Shaping a nanobody against a Lar family protein

How can one binder grip both a helix and a neighbouring strand? This site on a bacterial Lar family restriction alleviation protein mixes small nonpolar side chains with charged ones and exposed backbone, and any polar group that a binder buries needs a partner to replace water.

The target sequence is: MTEREKDPDCPLCEAARITPWHHEDDICWIADCEICATPMVVWRGHGTNPPQAERDHMMAELARVATANLGAHWVDGNMRNIPNHFHAHSRPEGGFFGPGGGPK

The starting nanobody is: QVQLVESGGGMVQPGGSLRLSCAASGFTFDDYIDAWVRRAPGKGPEWVSTISLSIDYIYYADSVKGRFTISRDNAKNTLYLQMNSLKPEDTALYYCARLLMYTRGGRLHVRTYWGQGTQVTVSS

This is the structural model for those sequences.
């Protein structure tokens, strides 16, 4: 188990189960965004730069979850409201023929 | 123009083997993750296996662990899926996917590109 530094003032370090959670492991958790109701991945570490292996893990897991929940999607790494804790949103792209494509 | 083209699907009896290939072309980015995703009749997509560029991350769905092996030949820009001990429940349209990772405005973004799929049918 990886032990992580946490910031008590950071709501993502709390990992509160406010919305449906789709996935969790020692690296991350994936739950619906409270505002837009689409899957987002949240790093269990506190900071903006996960190690590349953990970033790759998170992007792969988010793609898996978002494909099942949204179909065609893109990933938005913009951390507008919590800029000091790595997280990323999946955003719907409309239909199966958006810029990313995907299985029907 | 980016392109992913799957090949190597076909009909095989239970217990048989197939090797899927995915040829990638037109990609200029060097930061990506490759995956195989399948869609069985009447079901949603299932993420079968994933391999990172550095091979630090490899994922297999529980249903295929020990039977399927993902690999990539970077010199040929080709992704493979070796499928052994095939079962009827492996019948599906198999897609390769490439997750391109890039930075815009200092933020990480990911775009997923898909091939058209190759059919695998496992039946007696």
């Amino acid at each position: 188990m990886t032990e992580r530094e946490k910031d008590p003032d950071c709501p993502l370090c709390e990992a509160a189960r406010i919305t449906p959670w789709h996935h969790e492991d020692d690296i991350c958790w994936i739950a619906d965004c409270e505002i837009c109701a689409t899957p987002m991945v949240v790093w269990r570490g506190h900071g903006t730069n996960p190690p590349q292996a953990e970033r790759d893990h998170m992007m792969a897991e988010l793609a898996r979850v978002a494909t099942a929940n949204l179909g065609a999607h893109w990933v938005d790494g913009n951390m507008r409201n919590i800029p000091n804790h790595f997280h990323a949103h999946s955003r719907p792209e409309g239909g199966f023929f958006g810029p990313g494509g995907g299985p029907k | 123009q980016v392109q992913l083209v799957e090949s190597g699907g076909g009909m095989v009896q239970p217990g048989g083997s197939l090797r899927l290939s995915c040829a990638a072309s037109g990609f200029t980015f060097d930061d990506y993750i490759d995956a195989w995703v399948r869609r069985a009749p009447g079901k949603g997509p299932e993420w079968v296996s994933t391999i990172s560029l550095s091979i630090d991350y490899i994922y297999y769905a529980d249903s295929v662990k020990g039977r399927f092996t993902i690999s990539r030949d970077n010199a040929k820009n080709t992704l493979y899926l070796q499928m052994n001990s095939l079962k009827p429940e492996d019948t599906a349209l198999y897609y390769c996917a490439r997750l391109l990772m890039y930075t815009r405005g200092g933020r990480l973004h990911v775009r997923t590109y898909w091939g058209q799929g190759t059919q695998v049918t496992v039946s007696s």

Nothing here is measured: the structures are computed, and each outcome comes from comparing predicted interfaces. Numbering is sequential along each chain, without an antibody scheme. All mutations are in the nanobody, and each variant is built on and compared with the best design so far, the incumbent.

Q: What does Met101Asn/Val110Leu do in CDR3?

A: Predicted affinity is far lower. Both original residues touch target Met59, and Val110 pairs its backbone with target Val75. The variant has no reliable pose; added polarity or bulk may spoil this nonpolar patch.

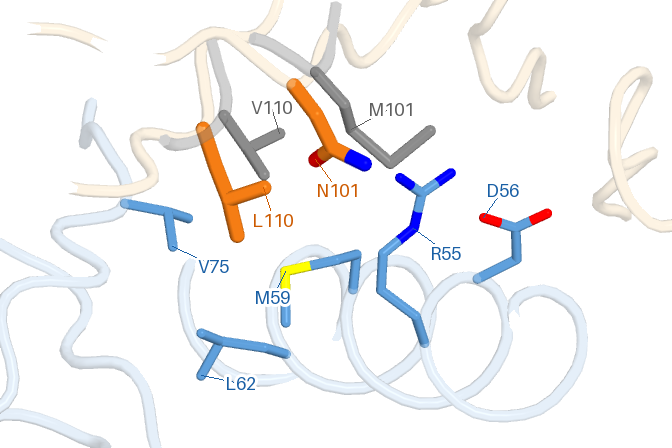
Met101Asn/Val110Leu overlaid near target Arg55, Met59 and Val75, with old side chains gray, new ones orange and target residues blue. Here and below, any dashes link polar atoms that lie close in one sampled model; the text counts only contacts that most of the models share.

Q: What about aromatic rings in CDR3, with Leu99Phe/Val110Trp?

A: These give much lower predicted affinity. Leu99 lies against target Ala63, and Val110 against target Met59 and Val75. Rings may be too large here, though their placement is uncertain.

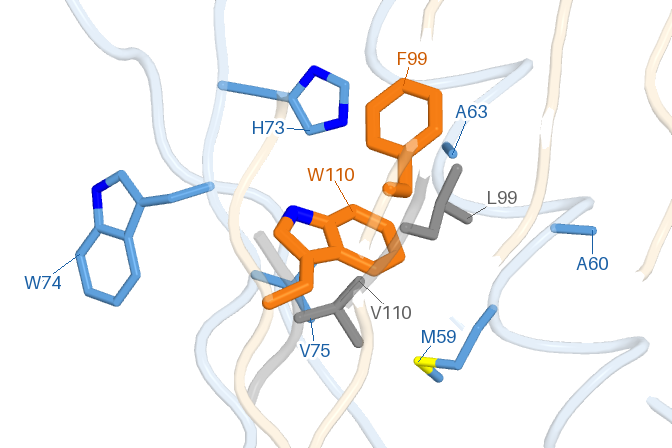
Leu99Phe/Val110Trp beside target Met59, Ala63 and Val75.

Q: How does Tyr57Asn/Leu99Trp fare?

A: Its predicted affinity is far lower. Tyr57, in CDR2, covers target His57 and Ala60 and hydrogen-bonds to Glu61. Shrinking it while enlarging Leu99 alters both loops' hold on the helix, and no convincing complex emerges.

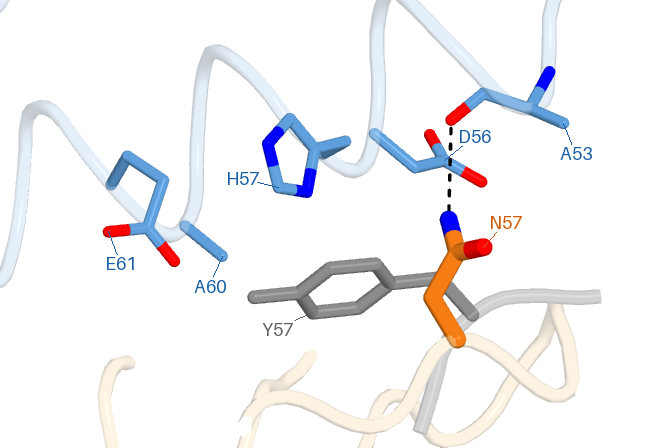
Tyr57Asn beside target His57, Ala60 and Glu61.

Q: And Tyr57Asn/Thr112Asp?

A: Predicted affinity is far higher, and both mutations are carried forward. Asn57 hydrogen-bonds to target His57. In CDR3, where Thr112 had no steady partner, Asp112 touches target Thr67 and hydrogen-bonds to the backbone of Ala72 and Gly102.

The nanobody also shifts. Its Asp31 loses a salt bridge to target Arg55 but escapes the like charge of target Asp56, while its Trp47 and Leu99 reach target Ala68 and Thr67 respectively. CDR3 slides along the strand: Leu108 now pairs with target Val75, and Val110 with target His73. This new seating may explain the gain, which belongs to the two mutations together.

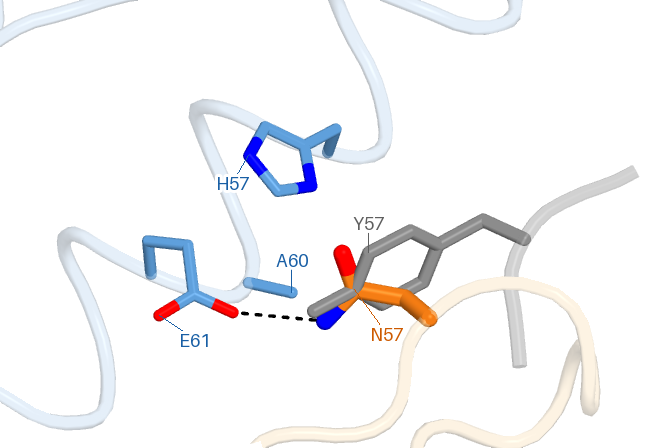
Tyr57Asn with target His57, Ala60 and Glu61.

Q: What follows from Tyr59Val/Val110Ala?

A: Predicted affinity falls far below the new incumbent's. Tyr59 in CDR2 rests on target Arg64, and Val110 on target Ala63 and His73. The pose becomes uncertain, perhaps because shorter side chains leave gaps.

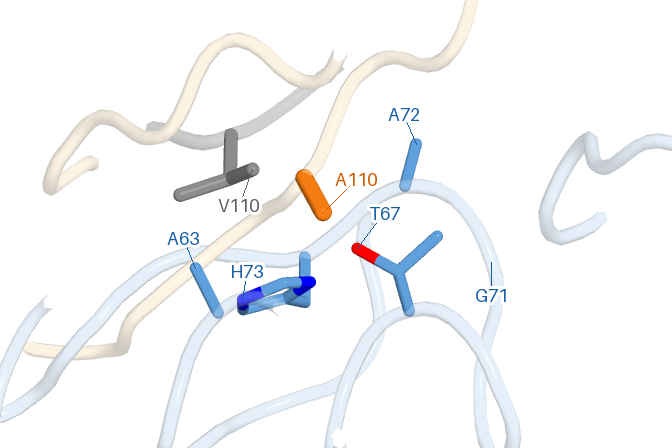
Val110Ala overlaid near target Ala63, Thr67 and His73.

Q: Suppose the charge changes, with Tyr59Glu/Arg107Asn?

A: The result is much lower predicted affinity. In a different pose, Glu59 hydrogen-bonds to target His57 but sits near target Glu61, a likely repulsion. Position 107 in CDR3 trades target Trp74 for Gly77 and Asn78.

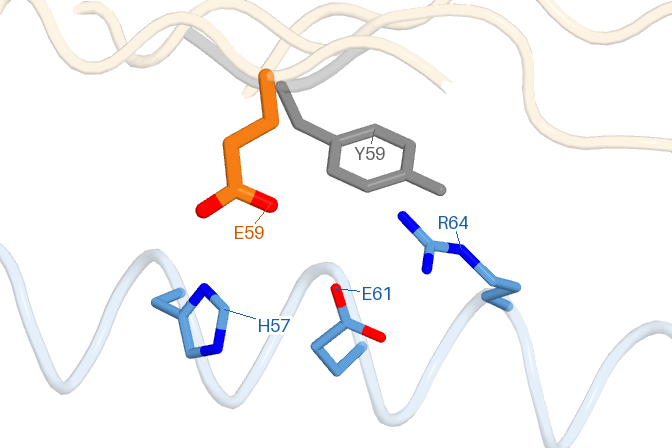
Tyr59Glu near target His57, Glu61 and Arg64, with the old binder laid onto the new pose.

Q: Where does Asn57Tyr/His109Arg lead?

A: To far lower predicted affinity. Asn57 hydrogen-bonds to target His57, while His109 in CDR3 touches target Trp74 and hydrogen-bonds to Glu93. Arginine could in principle pair with that glutamate, but no dependable pose supports this.

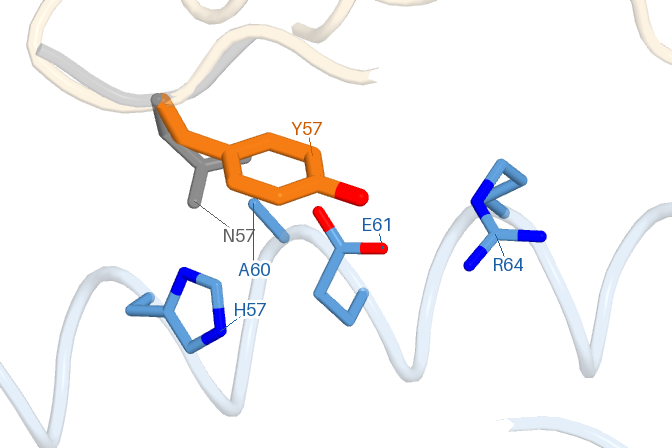
Asn57Tyr overlaid near target His57, Ala60 and Glu61.

Q: What happens with Asn57Thr/Arg111Val?

A: Predicted affinity drops steeply. Arg111 in CDR3 only grazes target Ala72, and threonine may be too short to keep Asn57's hydrogen bond. Without a settled pose, either change could be responsible.

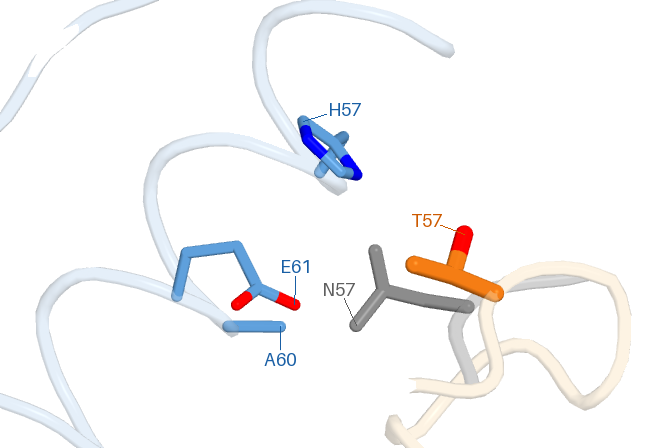
Asn57Thr overlaid near target His57, Ala60 and Glu61.

Q: How about Met101Tyr/Asp112His?

A: This pair has much lower predicted affinity. Met101 has no steady contact in the incumbent, whereas Asp112 bonds to the target backbone. Histidine may fit that spot poorly, but the complex is unresolved.

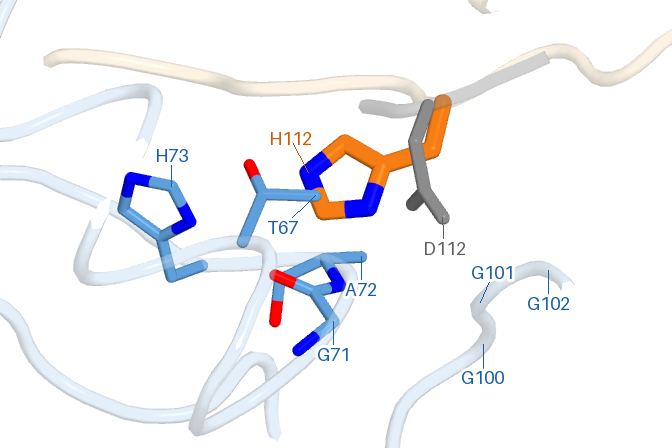
Asp112His overlaid near target Thr67, Ala72 and Gly102.

Q: And Met101Tyr/Leu108Gln?

A: Again predicted affinity is far lower. Leu108 lies against target Val75, a nonpolar neighbour that should suit glutamine less. No clear pose emerges, and Met101Tyr, shared with the previous variant, is also a suspect.

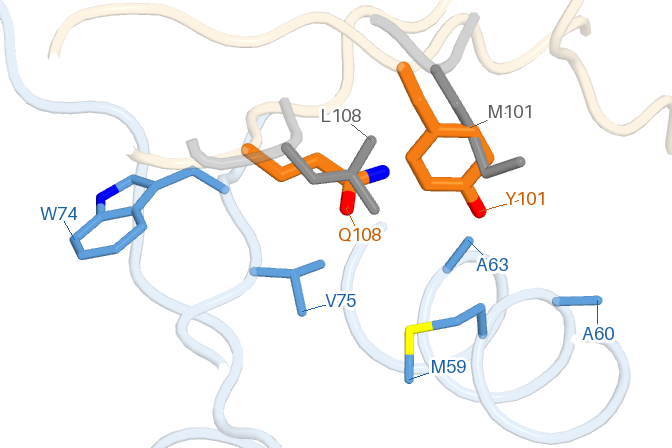
Met101Tyr/Leu108Gln overlaid near target Met59, Trp74 and Val75.

Q: What comes of Leu108Phe/His109Asn?

A: A large fall in predicted affinity. These neighbours normally meet target Val75, Trp74 and Glu93. The variant cannot be placed reliably; phenylalanine may crowd the strand, or asparagine may cover the tryptophan less well.

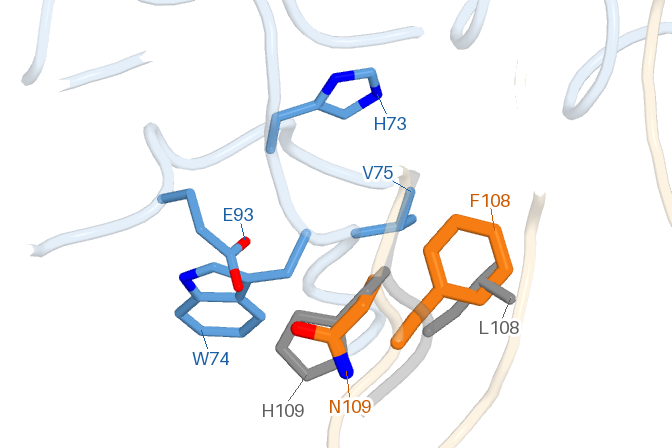
Leu108Phe/His109Asn overlaid near target Trp74, Val75 and Glu93.

Q: How does His109Gly/Arg111Asn compare?

A: It is far lower in predicted affinity. Glycine has no side chain to offer target Trp74 or Glu93 and may loosen CDR3. The pose is doubtful, leaving the role of Arg111Asn unknown.

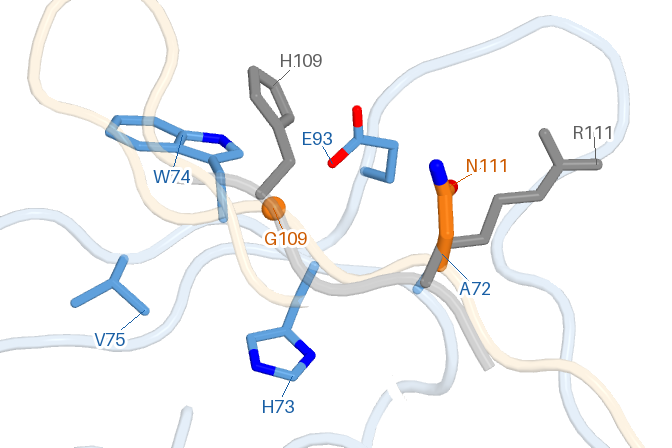
His109Gly/Arg111Asn overlaid near target Ala72, Trp74 and Glu93.

Q: What does Ile55Ser/Asn57Tyr do in CDR2?

A: It lowers predicted affinity sharply. Ile55 has no lasting target contact, which casts suspicion on losing Asn57's bond to target His57. Serine could also alter the loop, and no trustworthy pose settles the matter.

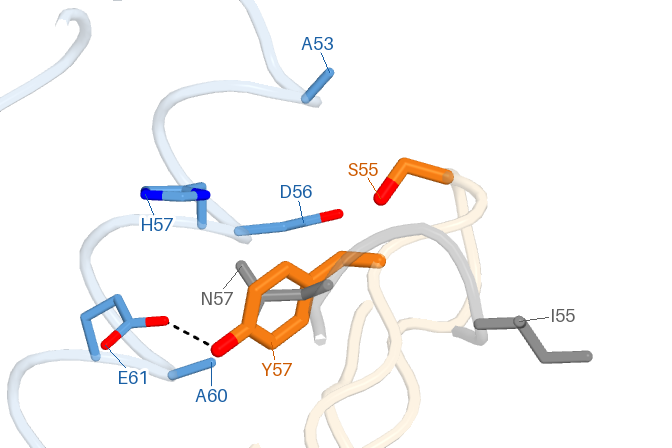
Ile55Ser/Asn57Tyr beside target Asp56, His57 and Glu61.

Q: What about Leu99Trp/Asp112Gly?

A: Predicted affinity is much lower. Leu99 fits against target Ala63 and Thr67, where tryptophan may be too bulky, and glycine removes the side chain that position 112 sets against target Thr67. Where the variant sits is unclear.

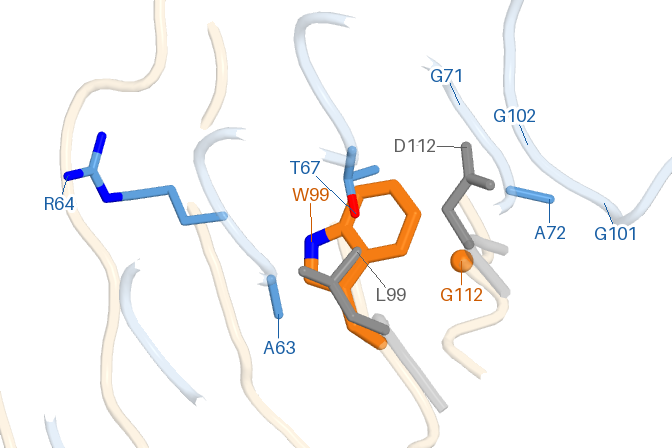
Leu99Trp/Asp112Gly beside target Ala63, Thr67 and Ala72.

Q: Where does Asn57Ile/Val110Ala stand?

A: Far below the incumbent in predicted affinity. Isoleucine's side chain cannot hydrogen-bond to target His57, and alanine offers less surface to target Ala63 and His73. Either loss might explain the lack of a firm pose.

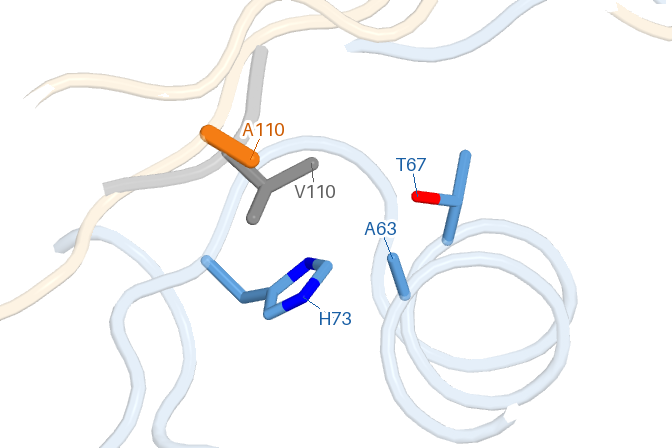
Val110Ala overlaid near target Ala63, Thr67 and His73.

Q: What is the effect of Val110His/Asp112Leu?

A: Predicted affinity is greatly lowered. Histidine brings a polar ring to Val110's place beside target Ala63, and leucine cannot make aspartate's side-chain hydrogen bonds. Poor fit is plausible, but the geometry is uncertain.

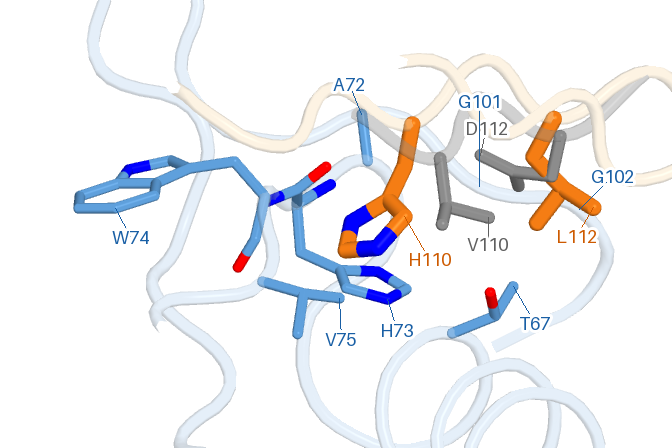
Val110His/Asp112Leu overlaid near target Thr67, Ala72 and His73.

Q: How does Tyr59Asn/Leu99Ile fare?

A: It shows much lower predicted affinity. Asparagine removes the ring lying on target Arg64, and isoleucine moves a branch point beside target Ala63 and Thr67. Shape may matter at both positions, though no credible pose shows how.

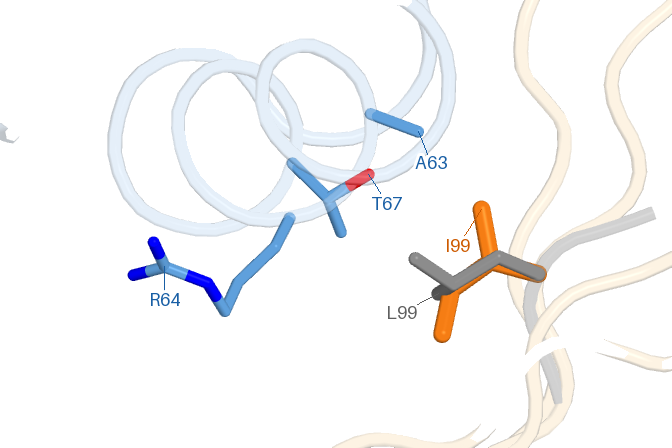
Leu99Ile overlaid near target Ala63, Arg64 and Thr67.

Q: And Leu53Ile/Asp112Pro?

A: Predicted affinity is higher, making this the incumbent. Pro112 gives up aspartate's hydrogen bonds but nestles against target Thr67, Gly71 and Ala72. Its compact ring may fit this corner and stiffen CDR3 as histidine, glycine and leucine would not. Position 53 in CDR2 has no steady target contact before or after, so contacts cannot explain any share it has.

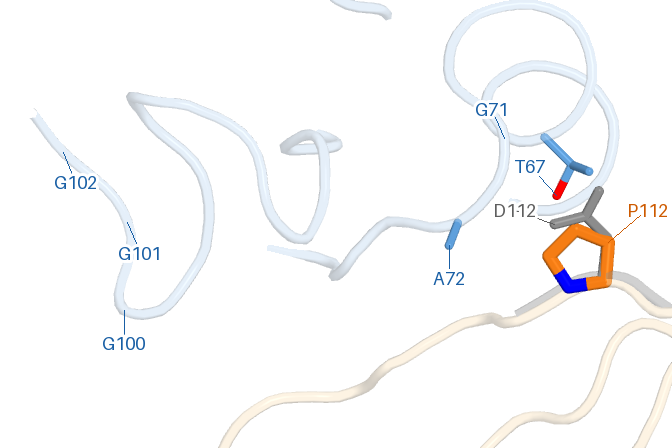
Asp112Pro beside target Thr67, Gly71 and Ala72.

The best design overall carries Leu53Ile/Tyr57Asn/Thr112Pro. Its predicted affinity is far higher than the start's, and its interface is modelled with moderate confidence.

Its sequence is: QVQLVESGGGMVQPGGSLRLSCAASGFTFDDYIDAWVRRAPGKGPEWVSTISISIDNIYYADSVKGRFTISRDNAKNTLYLQMNSLKPEDTALYYCARLLMYTRGGRLHVRPYWGQGTQVTVSS

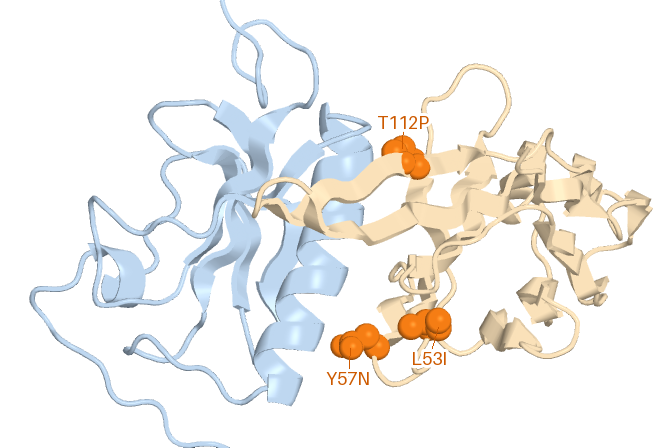
The final complex, with the target pale blue, the binder pale orange and side chains that differ from the start as orange spheres.

What, then, does this target want? Along its helix, the predictions favor binder Asn57 as a hydrogen-bond partner for target His57, aromatic Tyr59 and framework Trp47 around target Arg64, and medium-sized Leu99 against target Ala63 and Thr67.

Along its strand, they favor backbone pairing through nonpolar binder Leu108 and Val110, with His109 between them reaching target Trp74 and Glu93. Binder position 112 does well with hydrogen-bonding aspartate or, in the best design, compact proline.

Because the mutations come in pairs, these preferences are inferences. The predictions argue against large rings at binder positions 99 and 110, against shrinking Val110 or His109, and against an acid at binder position 59 beside target Glu61.